Shaping a minibinder against an NC10 response regulatory domain

A glycine, the only amino acid without a side chain, sits between a lysine and a leucine in one helix of the target site. The target is a response regulatory domain-containing protein from unclassified candidate division NC10, and the binder is a helical protein of 63 residues.

Target sequence: MTTDQRLPFKDCPSCGEGVYTYTVQKEGTTETRCSACGFPLSVDAGPPLQALDCIMIADDDRFFLSLLSDLLTERGLATNVIACESGTKFLSLAAERFHQGLPLKLAILDIIMQPLDGIDTAVALRALEKGLQVAHPTPVLFLSAARSDDTLRLLIGRCQPALYLNKGSHATPDQLGPRLEKVIGYLLEQGRS

Starting binder: RYVSAAERRMMRRTRDGLYDREDFDAELAELAEEWFEAAGNLDDLVRALVELIRRYRRRARRR

All structures here are models, so every effect on binding is a prediction and not a measurement.

At the start, binder helix 3 lays hydrophobic side chains against target L91, A95, L116 and L128, and its R57 forms a salt bridge with target D120. Helix 2 meets target V123, A127, G131 and R158. Each trial makes substitutions in the current lead, initially the starting binder, and is compared with it.

Trial 1. Problem: What does E33Q, in binder helix 2, do to predicted binding? Solution: Predicted binding is improved. The glutamate only grazes target K130, whereas the glutamine packs against target G131. A neutral amide may lie more comfortably than a charged carboxylate over the backbone that a glycine leaves exposed. The gain comes even though binder F24 loses contact with target V123, and binder L42 with target A95. E33Q is carried forward.

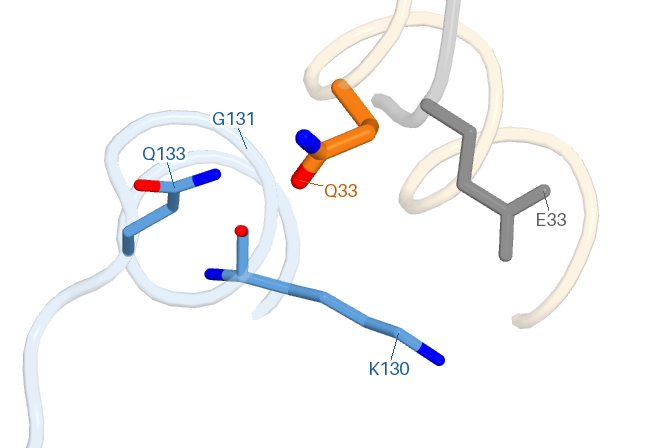
E33Q beside target K130, G131 and Q133, with the old side chain in gray, the new one in orange and the target's residues in blue. Dashes in these pictures mark polar contacts in a single prediction; the description keeps to bonds found in a majority of the models.

Trial 2. Problem: How does the binder fare with F36W in helix 2 and V46W in helix 3? Solution: It underperforms in silico by a wide margin. In the current lead, binder F36 rests on target L132 and binder V46 on target L91. With both tryptophans, the model cannot place the binder reliably, so there are no new contacts to read. The large indole rings may crowd the interface, but either substitution could be responsible. Neither is kept.

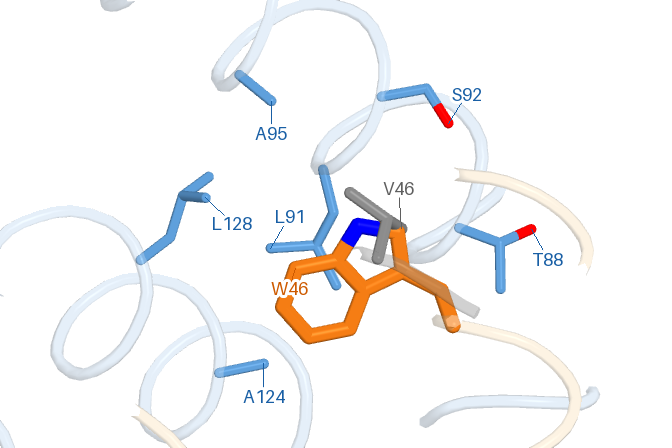
V46W with target T88, L91, S92, A95, A124 and L128.

Trial 3. Problem: What follows from F36V alone, in helix 2? Solution: Predicted binding is greatly improved. The phenylalanine packs against target L132, and the valine keeps that contact while also settling onto G131. Because glycine has no side chain, a neighboring helix can come very close, and a short hydrophobic group probably allows this better than an aromatic ring does. The V36 design becomes the current lead.

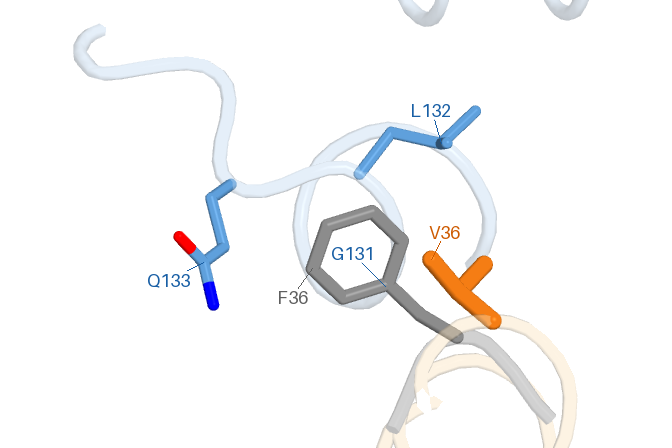
F36V next to target G131, L132 and Q133.

Trial 4. Problem: What is the effect of F24L, earlier in helix 2? Solution: The substitution is predicted to be deleterious. Binder F24 has no consistent target contact in the current lead, and the leucine merely brushes target V123. The binder shifts, however. Its L28 gains packing on target A127, while V36, V46 and R57 lose their packing on target G131, L128 and D120, respectively. The phenylalanine may help hold the binder's helices in register, which would let it matter without direct contact. F24 stays.

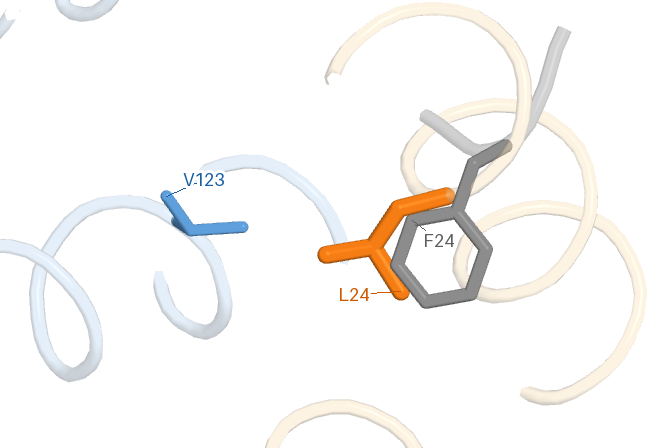
F24L near target V123.

Trial 5. Problem: What happens when R21E in helix 2 is paired with L42W in helix 3? Solution: Predicted binding is sharply reduced. Binder R21 lies against target R158, a like charge, and the oppositely charged glutamate hardly reaches it. Binder L42 packs on target A95 and H99, and the tryptophan extends that footprint to S92, E96 and L132. Other contacts form too, but binder V36 leaves target G131, V46 leaves target L128 and L49 leaves target A127. The bulky ring may cover more surface at the cost of close packing nearby, though its effect cannot be separated from that of R21E. Both are dropped.

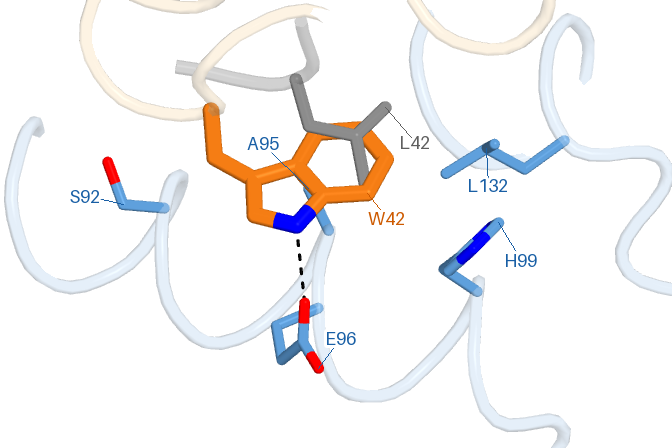
L42W among target S92, A95, E96, H99 and L132.

Trial 6. Problem: How do V46L and R57K, both in helix 3, affect the design? Solution: Together they are predicted to be strongly deleterious. In the current lead, binder V46 packs against target L91 and L128, and binder R57 both leans on target D120 and pairs with its charge. The variant has no dependable bound arrangement. Lysine retains the positive charge, so one suspect is the longer leucine in a space that fits valine, but this pair alone cannot settle the matter. The current lead stands.

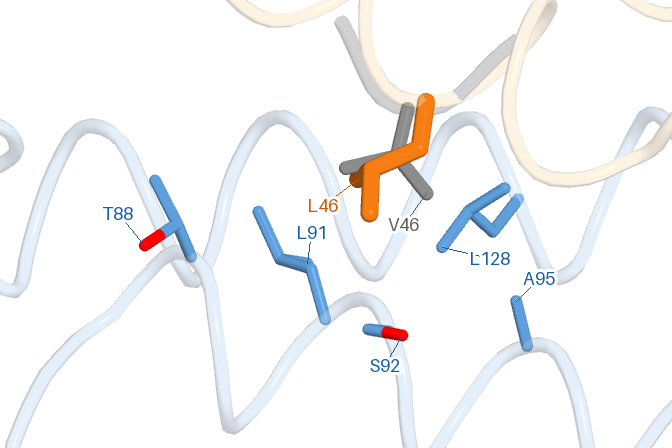
V46L with target T88, L91, S92, A95 and L128.

Trial 7. Problem: What comes of the adjacent helix 2 substitutions L28M and A29I? Solution: The variant underperforms badly in silico. Binder L28 only skims target V123 and A127, whereas methionine packs on both and on A124. Binder A29 touches target K130, and isoleucine adds A127. The binder also moves, gaining contacts with target I112, V123 and L155, while its V36 comes off target G131, L49 off target A127 and I53 off target V123. The local gains may be outweighed by this displacement, which cannot be assigned to either substitution. The pair is set aside.

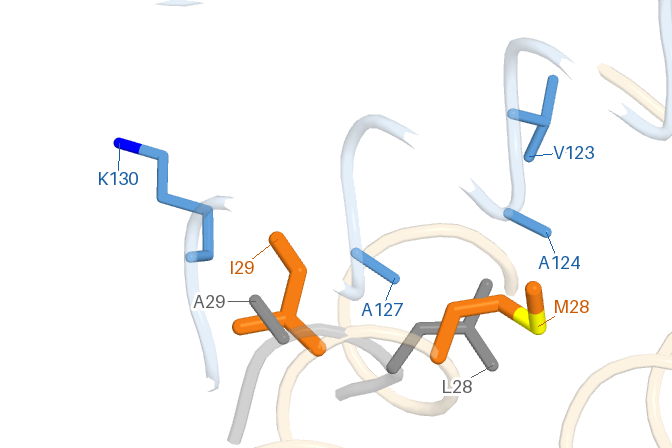
L28M and A29I facing target V123, A124, A127 and K130.

Trial 8. Problem: What is the result of V36K in helix 2 together with L42Q in helix 3? Solution: Predicted binding is much reduced. Binder V36 ordinarily covers target G131 and L132, and binder L42 lies on target A95 and H99. With both replaced, the modeled placement becomes uncertain. Burying a charge or an amide costs favorable interactions with water, and this largely nonpolar patch probably offers little in return. The separate effects are unknown, and V36 and L42 remain.

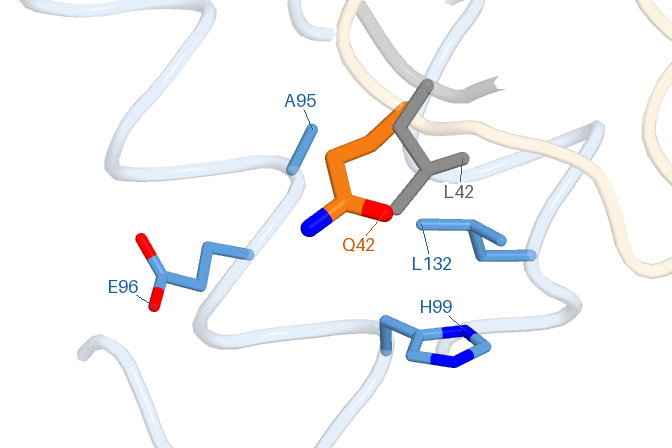
L42Q beside target A95, E96, H99 and L132.

Trial 9. Problem: How does the design respond to L28F and A32L in helix 2, plus R54T in helix 3? Solution: The combination is predicted to be highly deleterious. Binder L28 and A32 make only glancing contacts, while their larger replacements pack on target A127 and G131, respectively. Binder R54 rests on target L116, a contact the shorter threonine does not hold. The binder repositions, gaining among other contacts a backbone hydrogen bond between its Y19 and target R158, but its R21 leaves that arginine and its A29 leaves target K130. Extra bulk may push helix 2 out of place, although the lost L116 contact could also matter. None is retained.

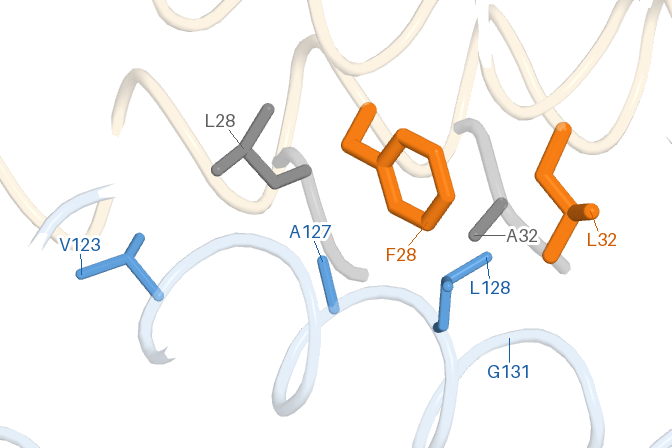
L28F and A32L with target V123, A127, L128 and G131.

Trial 10. Problem: What do R21D in helix 2 and R57L in helix 3 do together? Solution: Predicted binding is reduced, and the drop is large. Aspartate removes the like-charge pairing of binder R21 with target R158, but leucine cannot reproduce the salt bridge from binder R57 to target D120. No trustworthy complex emerges. Leaving D120 without a partner is a plausible cause. However, both designs with an acidic residue at binder position 21 fare poorly, so R21D may contribute. The current lead is unchanged.

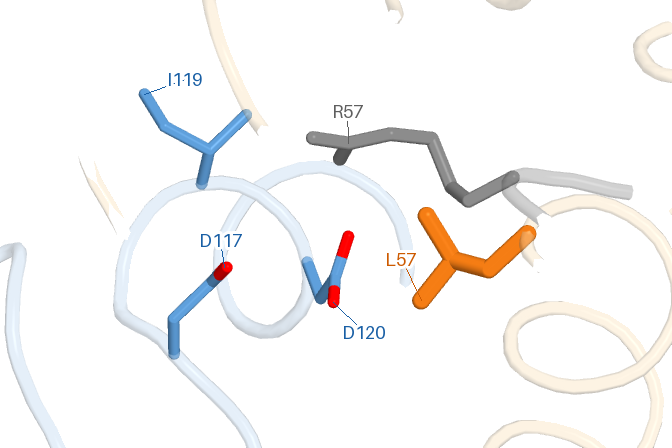
R57L near target D117, I119 and D120.

Trial 11. Problem: What is the outcome when L31F in helix 2 accompanies R57K in helix 3? Solution: This design outperforms the current lead in silico. Neither leucine nor phenylalanine at binder position 31 makes lasting contact with the target. The arginine at 57 pairs with target D120, while the lysine forms salt bridges with both D117 and D120. Binder A32 also comes to rest on target A127. Sharing one positive charge between the aspartates is an appealing explanation, but F31 could help indirectly. Since lysine is tolerated here, V46L becomes the likelier cause of the result in trial 6. L31F and R57K are both carried forward.

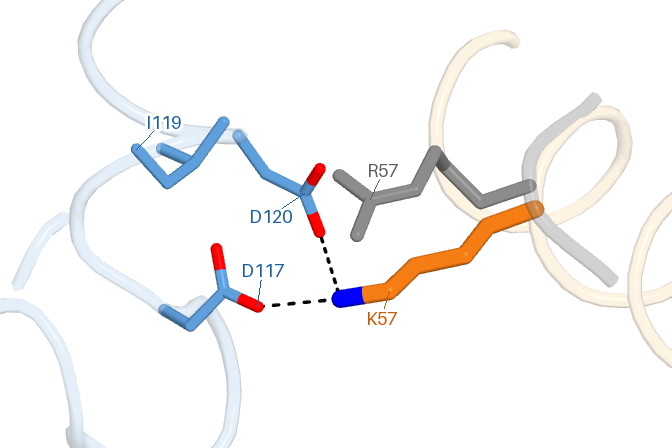
R57K alongside target D117, I119 and D120.

Trial 12. Problem: How does A29I in helix 2 perform with D43Q and R55E in helix 3? Solution: The set is predicted to be beneficial. Isoleucine at binder position 29 keeps alanine's contact with target K130 and adds A127. Binder D43 scarcely meets target S92, whereas the longer glutamine packs against it and hydrogen bonds to both its side chain and its backbone. An amide can donate as well as accept hydrogen bonds, which suits a serine. Binder position 55 has no stable target contact either way, and binder R21 stops packing on target R158. No single substitution can take the credit, but tolerance of I29 points to L28M, or its pairing with A29I, as the trouble in trial 7. All three join the current lead.

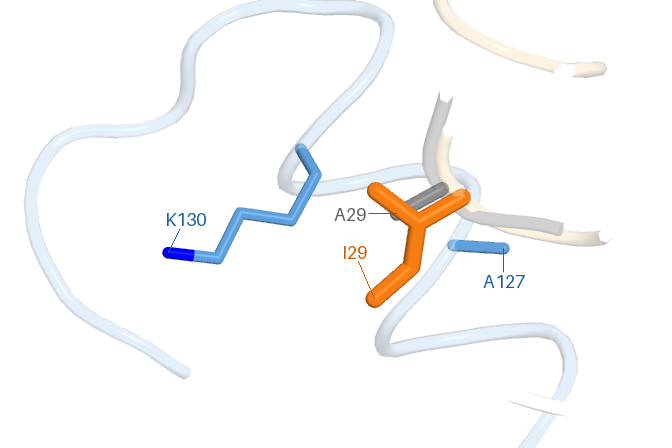
A29I against target A127 and K130.

Trial 13. Problem: What does A32V, in helix 2, do by itself? Solution: Predicted binding is reduced. The alanine packs on target A127, and the valine reaches L128 and G131 as well. Its neighbors lose out, with binder V36 parting from target G131, L42 from target L132 and V46 from target L128. Valine seems to act as a wedge where the helices approach closely, a reading that also fits the poor showing of the A32L combination in trial 9. A32 is kept.

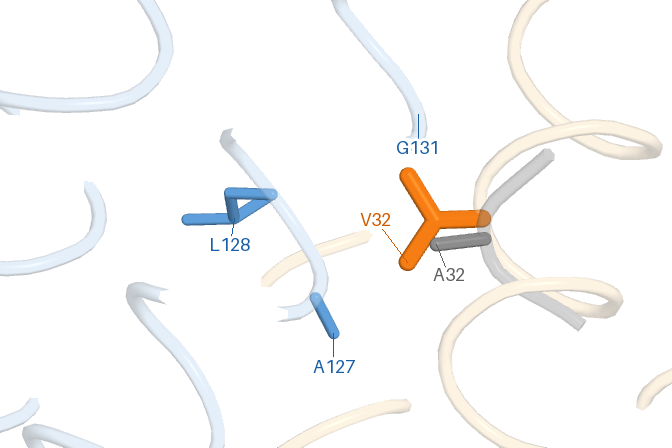
A32V with target A127, L128 and G131.

Trial 14. Problem: What results from combining F24L in helix 2 with L42P in helix 3? Solution: The design falls far short of the current lead in silico. Binder position 24 makes no persistent target contact with either side chain. Binder L42 packs on target H99 and L132, while proline touches A95 and H99 and gives up L132. Proline has less reach and restricts the backbone, which may disturb this end of the helix. F24L is already predicted to be deleterious alone in trial 4, so proline need not account for the whole loss. Neither is adopted.

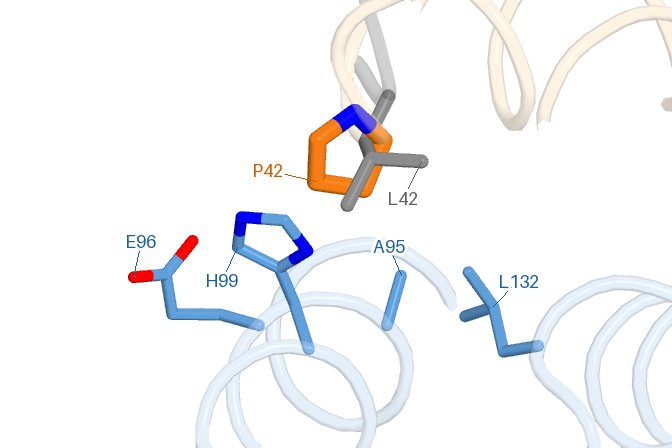
L42P near target A95, E96, H99 and L132.

Trial 15. Problem: What difference does V50I make in helix 3? Solution: It is predicted to be roughly neutral. Binder V50 packs against target L116, and isoleucine keeps that contact while extending to T88 and L91. There appears to be room for the extra carbon, but the contacts do not explain why the added packing brings no clear gain. V50 stays.

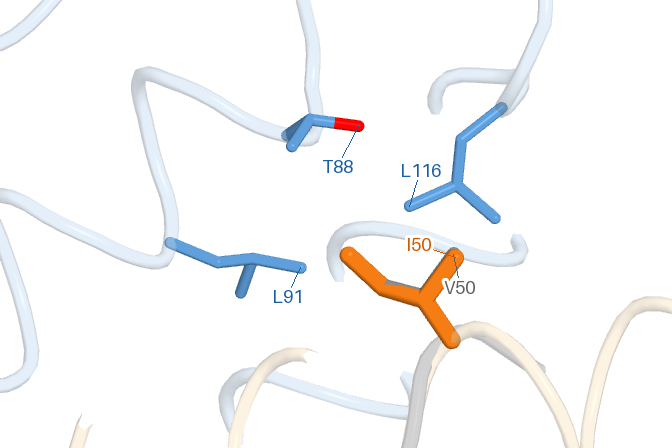
V50I beside target T88, L91 and L116.

The best design overall is the one from trial 12, carrying A29I, L31F, E33Q, F36V, D43Q, R55E and R57K. It far outperforms the starting binder in silico, and its interface is modeled with confidence.

Final binder: RYVSAAERRMMRRTRDGLYDREDFDAELIEFAQEWVEAAGNLQDLVRALVELIREYKRRARRR

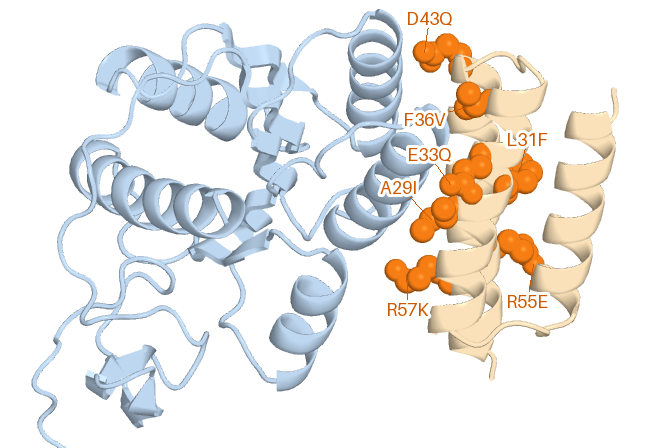
The whole final complex, with the target in pale blue, the binder in pale orange and the side chains that differ from the start as orange spheres.

For this target, the predictions favor a close hydrophobic fit around A127, L128, G131 and L132. On binder helix 2, that means a small aliphatic residue at 36, where valine is the clearest individual gain, and alanine at 32. Isoleucine at 29 fits against target A127 and K130. Glutamine is preferred to glutamate at 33 and phenylalanine to leucine at 24, although neither is among the final direct contacts.

Binder helix 3 supplies the rest of the nonpolar surface: L42 on target H99 and L132, L45 and L49 on target L128, V46 on target L91, S92 and L128, valine or isoleucine at 50 on target L116, and I53 on target D120 and A124. The favored polar partners are a glutamine at 43 for target S92 and a positive charge at 57 for target D117 and D120, though each comes from a trial with other substitutions.

The predictions argue against enlarging binder position 32 or returning to an aromatic ring at 36. On the weaker evidence of combined substitutions, they also disfavor replacing L28, enlarging V46, putting lysine at 36, making 21 acidic, removing the charge at 57, or exchanging L42 for a bulky, polar or proline residue. A side chain that touches more of this target often comes with poorer predicted binding when its neighbors lose their own contacts.